Interviewer: The target is the bacterial tyrosine recombinase XerD: MTDYLFGNFTFQNLGLLITLYTGMRIGEVSALKWYDVDLVEGVFHVDATIQRIYFFDEEEGKKRTKVIMDSAKTINSTRDIPISKKLLPILKSVKKVVNDDFFVLSNGPKPIEPRTYRNYYKKVLDKLNIRRIKFHGLRHTFATYLIEGGADVKTTSVLLGHSKTSITMDIYVHPNMQQKRSAIDKFLK

The starting minibinder is: MTLYERVMEFLEERKDKPFARVVMRRARQIEKEAKEKGMSEEEFDEKIIILFEIFLDDLEDEKEED

Predicted starting complex, target first:
């Protein structure tokens, strides 16, 4: 898949490459703008997500949706991810001719929402005769490379943008081992 | 049972998931490193907890895509 994506440039294919080399969630890559591609610091600034929310429209008496762009609502989801040596040449070339206020996936003022982008990903898999793997599989692949490569587990956790869960809060806020063991016992029961 | 043993048991029950096997291999590497370098029990447990949380977050993110 990576050879195809490098050899067949589109902004949507670039988004799949970025996902593979960063492990971003689909909503995070959908929210990525060109000013988040920081070539001076050599990082992606991951600080926003896009999701479709559902609400009941009382005036029309039916379920409706809208797309929202939200800041990374937990401090642990905001992160800087280094730009890989593989991506840097493409990003340097493309960024010369883009608008910083535009979304990377669309190269325009409007985002490609996660559902639409997931469908694009599925079409790429079908074109390449690759078994259908969920979009989360790209993030899984990134995490697997870090873990099998022997990356420090805390660094891995930070790069993946793991929010502090109740178990994580118990471990980091309550440092004694008994409290750490009690938190694990709660989830392992 | 130790923390490490409990985490490994949880992962073993889910070894049909390739990611569970990846995390198990990494946990064994950390255990070997801890023995070789004289890592404290607290440092070892902290690494195992963080590694386990990586697995749990992956499970939750996968379910949300469904």
């Amino acid at each position: 898949m990576t050879d195809y994506l490098f050899g067949n440039f589109t902004f949507q294919n670039l988004g799949l490459l970025i996902t593979l080399y960063t492990g971003m969630r689909i909503g995070e890559v959908s929210a990525l703008k060109w000013y988040d591609v920081d070539l001076v610091e050599g990082v992606f600034h991951v600080d926003a997500t896009i999701q479709r929310i559902y609400f009941f429209d009382e005036e029309e008496g039916k379920k409706r949706t809208k797309v929202i762009m939200d800041s990374a609502k937990t401090i642990n989801s905001t992160r800087d991810i280094p730009i890989s040596k593989k991506l840097l040449p493409i990003l340097k070339s493309v960024k010369k001719v883009v608008n910083d206020d535009f979304f990377v996936l669309s190269n325009g003022p409007k985002p490609i929402e996660p559902r639409t982008y997931r469908n694009y990903y599925k079409k790429v898999l079908d074109k390449l005769n690759i078994r259908r793997i969920k979009f989360h599989g790209l993030r899984h692949t990134f995490a697997t490379y870090l873990i099998e490569g022997g990356a420090d587990v805390k660094t891995t956790s930070v790069l993946l943008g793991h929010s502090k869960t109740s178990i994580t809060m118990d471990i980091y806020v309550h440092p004694n081992m008994q409290q750490k063991r009690s938190a694990i016992d709660k989830f392992l029961k | 049972m130790t923390l490490y043993e409990r985490v490994m048991e949880f992962l073993e029950e889910r070894k049909d998931k390739p990611f569970a096997r990846v995390v198990m291999r990494r946990a064994r590497q950390i255990e070997k490193e801890a023995k070789e370098k004289g890592m404290s029990e607290e440092e070892f447990d902290e690494k195992i907890i963080i590694l386990f949380e990586i697995f749990l977050d992956d499970l939750e993110d996968e379910k949300e895509e469904d």

Where do they meet?

Designer: The binder's third helix runs from target R181 and I184, past V153 and H162, to a basic patch including R118 and R139. Its second helix lies against target I147 and E148, and its first reaches L188. All structures and outcomes here are computed, with no experiment behind them.

Interviewer: Is E42→L, in the third helix, favourable for binding?

Designer: No, it is predicted to be unfavourable. Glutamate rests against target M177, whereas leucine finds no steady partner, and binder F52 loses target L188.

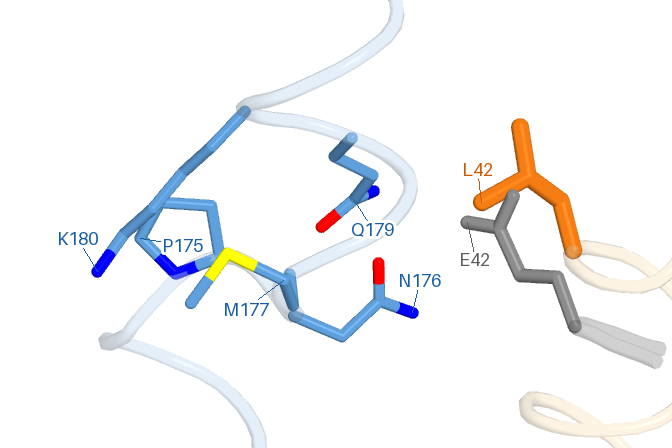
E42→L near target M177, with the old side chain gray, the new one orange and target residues blue. The close-ups each come from a single predicted structure, whose polar contacts are dashed; the text counts only contacts that most of the models share.

Interviewer: Should I expect D61→L to boost binding?

Designer: No, expect no change. Leucine still touches target H136 but cannot keep aspartate's salt bridges to target R25 and R139. Binder D57 takes them over, which probably compensates.

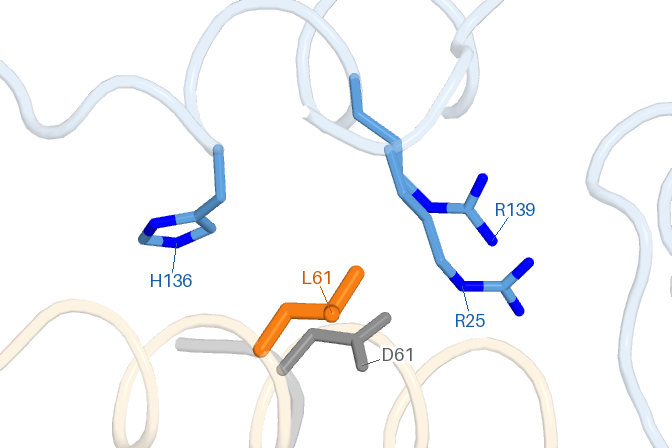
D61→L beside target R25, H136 and R139.

Interviewer: Does R26→W, in the second helix, bind more strongly than the current lead?

Designer: No, it is modelled as weaker. Arginine hydrogen-bonds to the backbone of target G150 and A151. Tryptophan gives that up to lie against target I147, V153 and T156, while binder F19 and V22 lose I147.

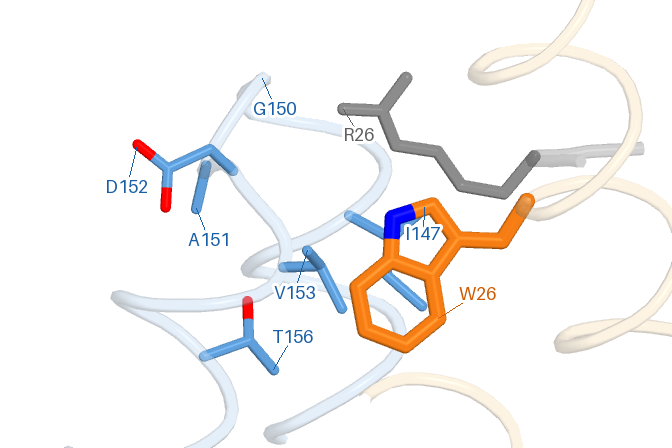
R26→W among target I147, G150, A151 and V153.

Interviewer: Can R26→Y be regarded as beneficial?

Designer: No, it is predicted to be detrimental. Tyrosine bonds to the backbone of target A151 and V153 but loses G150. Arginine's flexible reach may suit this loop better than either ring.

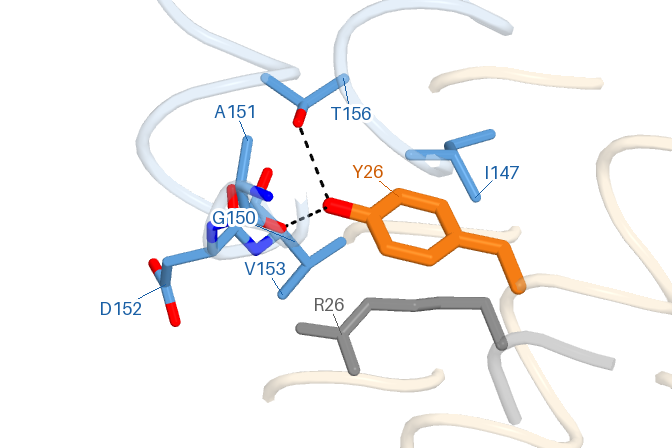
R26→Y near target G150, A151 and V153.

Interviewer: Is F10→Y, in the first helix, a favourable change?

Designer: It is neutral in the predictions. Phenylalanine's contact with target L188 goes, as does binder R6's salt bridge to target D185, suggesting that this edge contributes little.

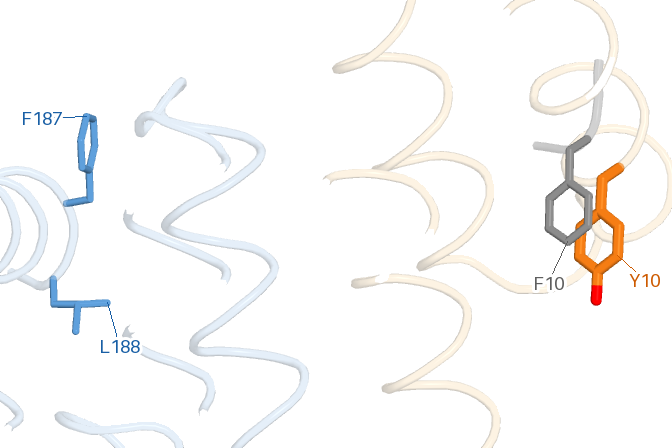
F10→Y beside target F187 and L188.

Interviewer: Should D57→M with D61→E boost binding?

Designer: Yes, a boost is expected, and this variant becomes the current lead. Aspartate 57 touches target H162, while methionine also reaches S163 and T165. Glutamate 61 keeps the salt bridges to target R25 and R139. Longer side chains may span the gap better, but this comparison cannot divide the credit.

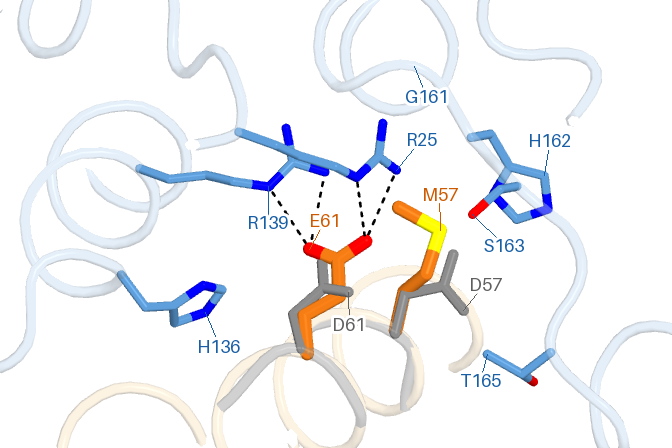
D57→M and D61→E near target R25, R139, H162 and S163.

Interviewer: Is the E41→Q variant a stronger binder?

Designer: No, it is computed to be equivalent. Uncharged glutamine loses the salt bridge to target R181, perhaps tolerably because binder D45 also pairs with that arginine.

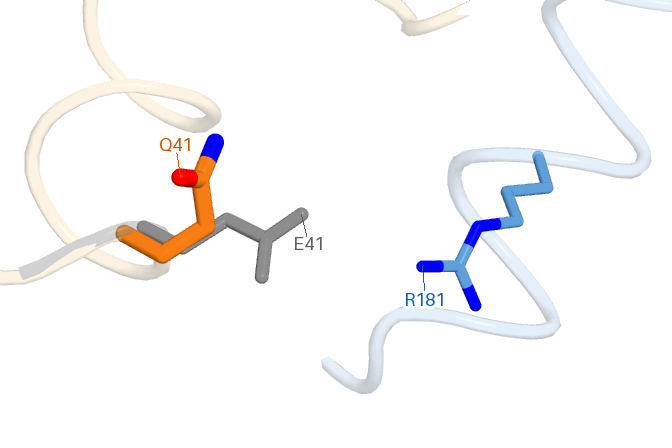
E41→Q near target R181.

Interviewer: Would reverting with E61→D be beneficial?

Designer: No, the prediction is detrimental, so glutamate earns its place alongside M57. Aspartate retains the bridges to target R25 and R139, but distant binder E41 and D45 lose target R181. The shorter side chain may pull the helix out of position.

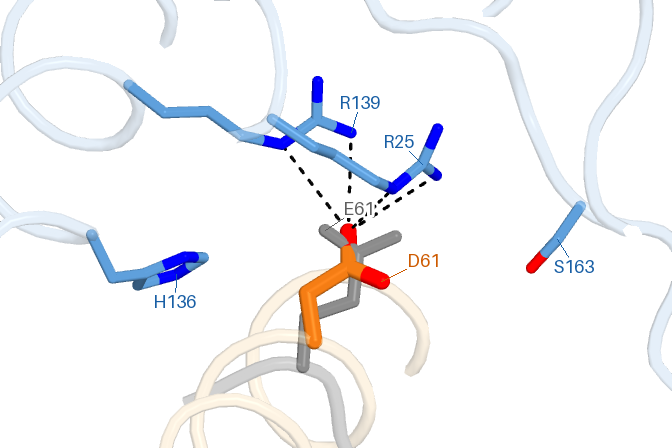
E61→D beside target R25 and R139.

Interviewer: Is I50→T with E65→D favourable?

Designer: No, the pair is modelled as unfavourable. Threonine keeps isoleucine's contact with target V153 but loses K154. Aspartate preserves the salt bridge to target R118 and the backbone bonds to F135 and H136, though it no longer lies against F135. Either mutation could be responsible.

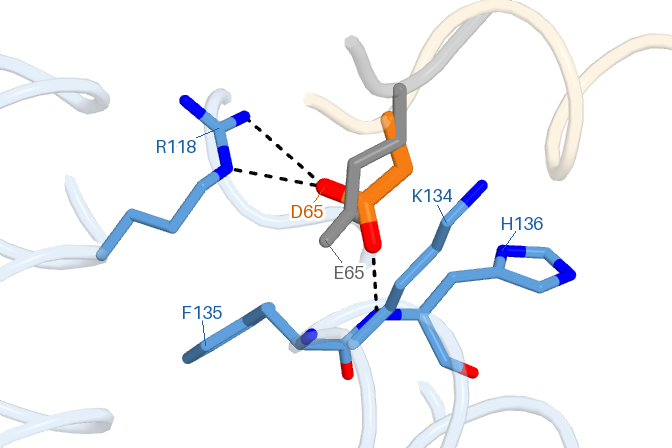
E65→D beside target R118, K134, F135 and H136.

Interviewer: Should I expect a boost from F19→R, in the second helix?

Designer: No, expect a steep decline. Phenylalanine sits against target A143 and I147, whereas with arginine the binder has no reliable modelled placement. Burying a charge on that nonpolar patch is probably costly.

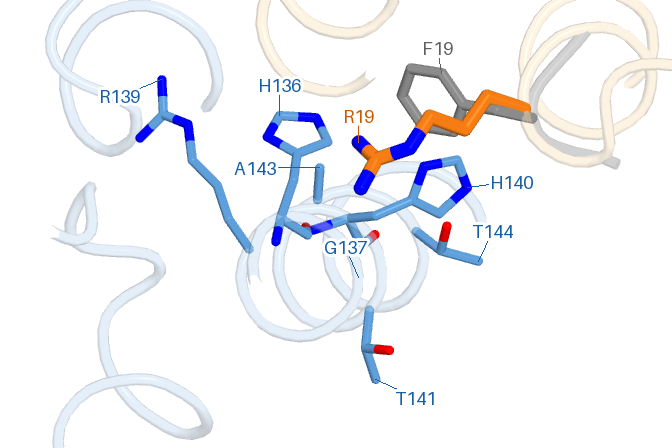
F19→R, laid onto the earlier design's pose, near target H140, A143 and T144.

Interviewer: Does F19→H with E62→L bind more strongly?

Designer: No, it is predicted to be far weaker. Histidine trades target A143 and I147 for hydrogen bonds to H140 and T144. Leucine touches target K134 and H136 but loses the backbone bond to K134. Given the arginine result, I suspect the missing phenylalanine, though the mutations are not separated.

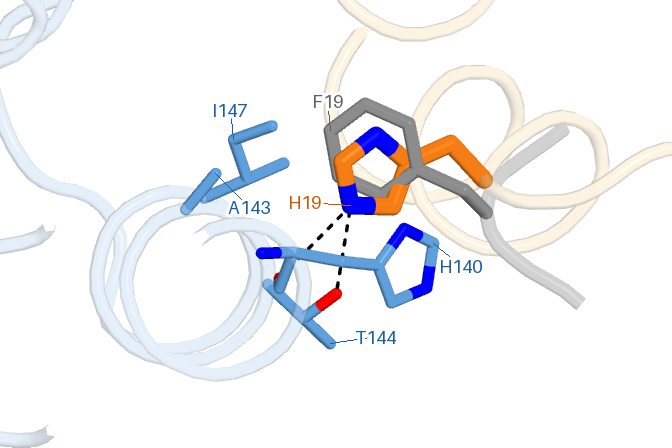
F19→H among target H140, A143, T144 and I147.

Interviewer: Can E65→N be considered beneficial?

Designer: No, it is computed to be detrimental. Glutamate's salt bridge to target R118 and backbone bonds to F135 and H136 disappear, with asparagine only grazing the site. It seems to lack the charge and reach to anchor this end.

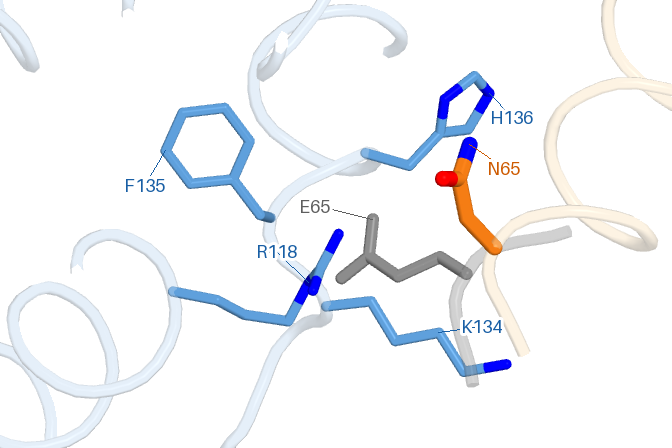
E65→N near target R118, F135 and H136.

Interviewer: Is Q29→R, in the second helix, favourable?

Designer: Yes, it is predicted to be favourable and joins the current lead. Glutamine has no lasting contact, while arginine hydrogen-bonds to the backbone of target E148. Binder R26 and L51 also gain contacts with target I147. Arginine plausibly caps the exposed carbonyls at the end of that target helix.

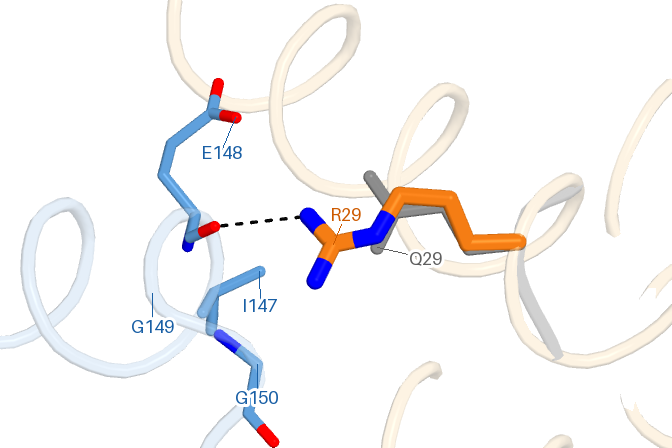
Q29→R beside target I147, E148 and G150.

Interviewer: Should D58→M boost binding?

Designer: Yes, a boost is expected, and it is carried forward. Aspartate hydrogen-bonds to target H136, whereas methionine lies across H136, R139 and H140. Covering histidine rings and an arginine's stem apparently outweighs the lost bond.

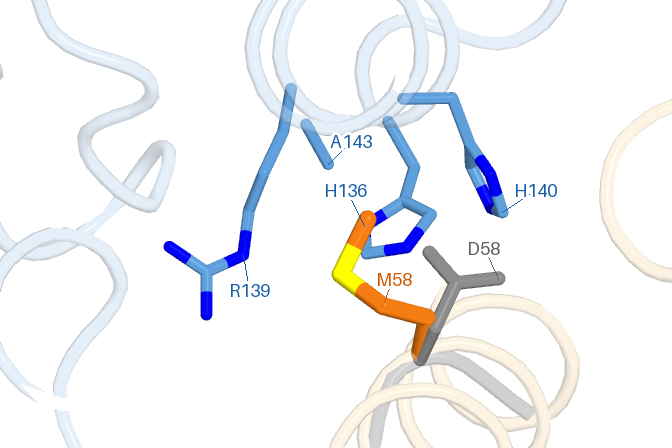
D58→M against target H136, R139 and H140.

Interviewer: Is M57→V with E62→S stronger than the current lead?

Designer: No, it is modelled as weaker. Valine keeps target H162 but loses L160 and S163. Serine loses the backbone bond to target K134 and only brushes the surface. Both side chains are shorter, so lost reach at either could explain it.

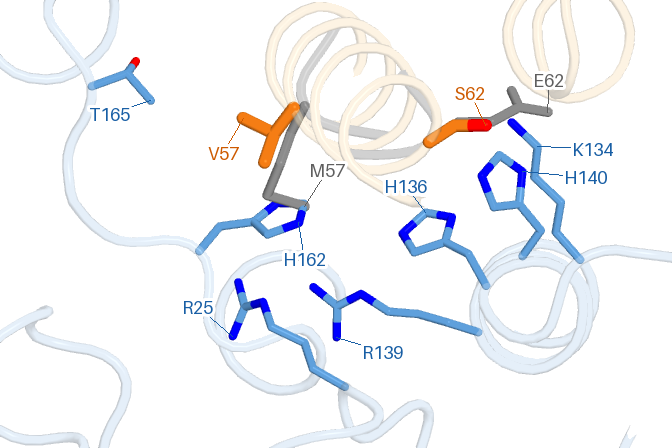
M57→V and E62→S near target K134, H136 and H162.

Interviewer: Would E64→D be beneficial?

Designer: No, it is inconsequential in the predictions. Glutamate hardly reaches target T165 and aspartate has no steady partner, so there is probably little to lose.

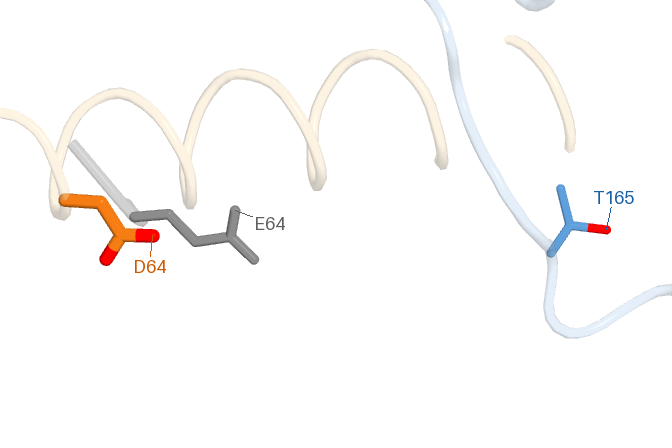
E64→D near target T165.

Interviewer: Is I50→R favourable?

Designer: No, it is predicted to be highly unfavourable. Arginine still touches target V153 and K154, but brings its positive charge close to that lysine, and binder K47 loses V153. Repulsion on a patch suited to isoleucine is the likely cause.

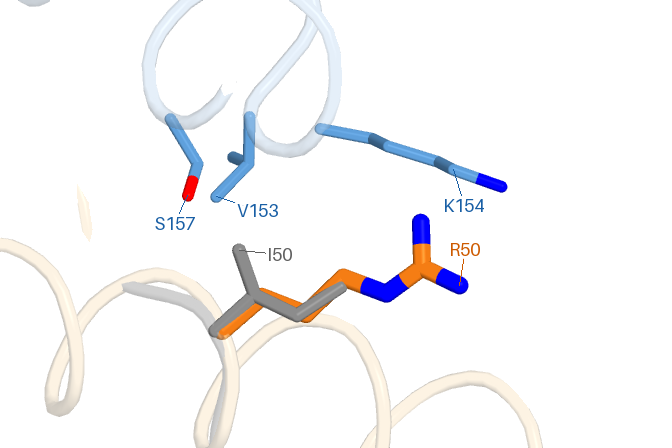
I50→R beside target V153, K154 and S157.

Interviewer: Which design is best overall?

Designer: The one carrying Q29→R, D57→M, D58→M and D61→E, with predicted binding far better than the start: MTLYERVMEFLEERKDKPFARVVMRRARRIEKEAKEKGMSEEEFDEKIIILFEIFLMMLEEEKEED

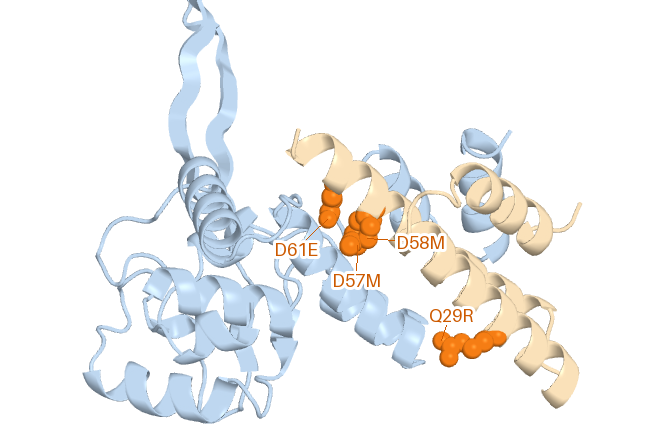
The final complex, with the target pale blue, the binder pale orange and the changed side chains as orange spheres.

Interviewer: What does this target want from a binder?

Designer: The predictions favor nonpolar side chains in the middle: F19 on target A143 and I147, I50 on V153 and K154, and M58 across H136, R139 and H140, with M57 along the H162 loop. They favor arginines at binder 26 and 29 to bond with the target backbone from I147 to A151. They also favor glutamates at 61, facing target R25 and R139, and at 65, facing R118. Binder positions 10, 41 and 64 tolerate the conservative changes tried. The models argue against leucine at 42, aromatic rings at 26, shortening 61 or 65, and above all a positive charge at 19 or 50.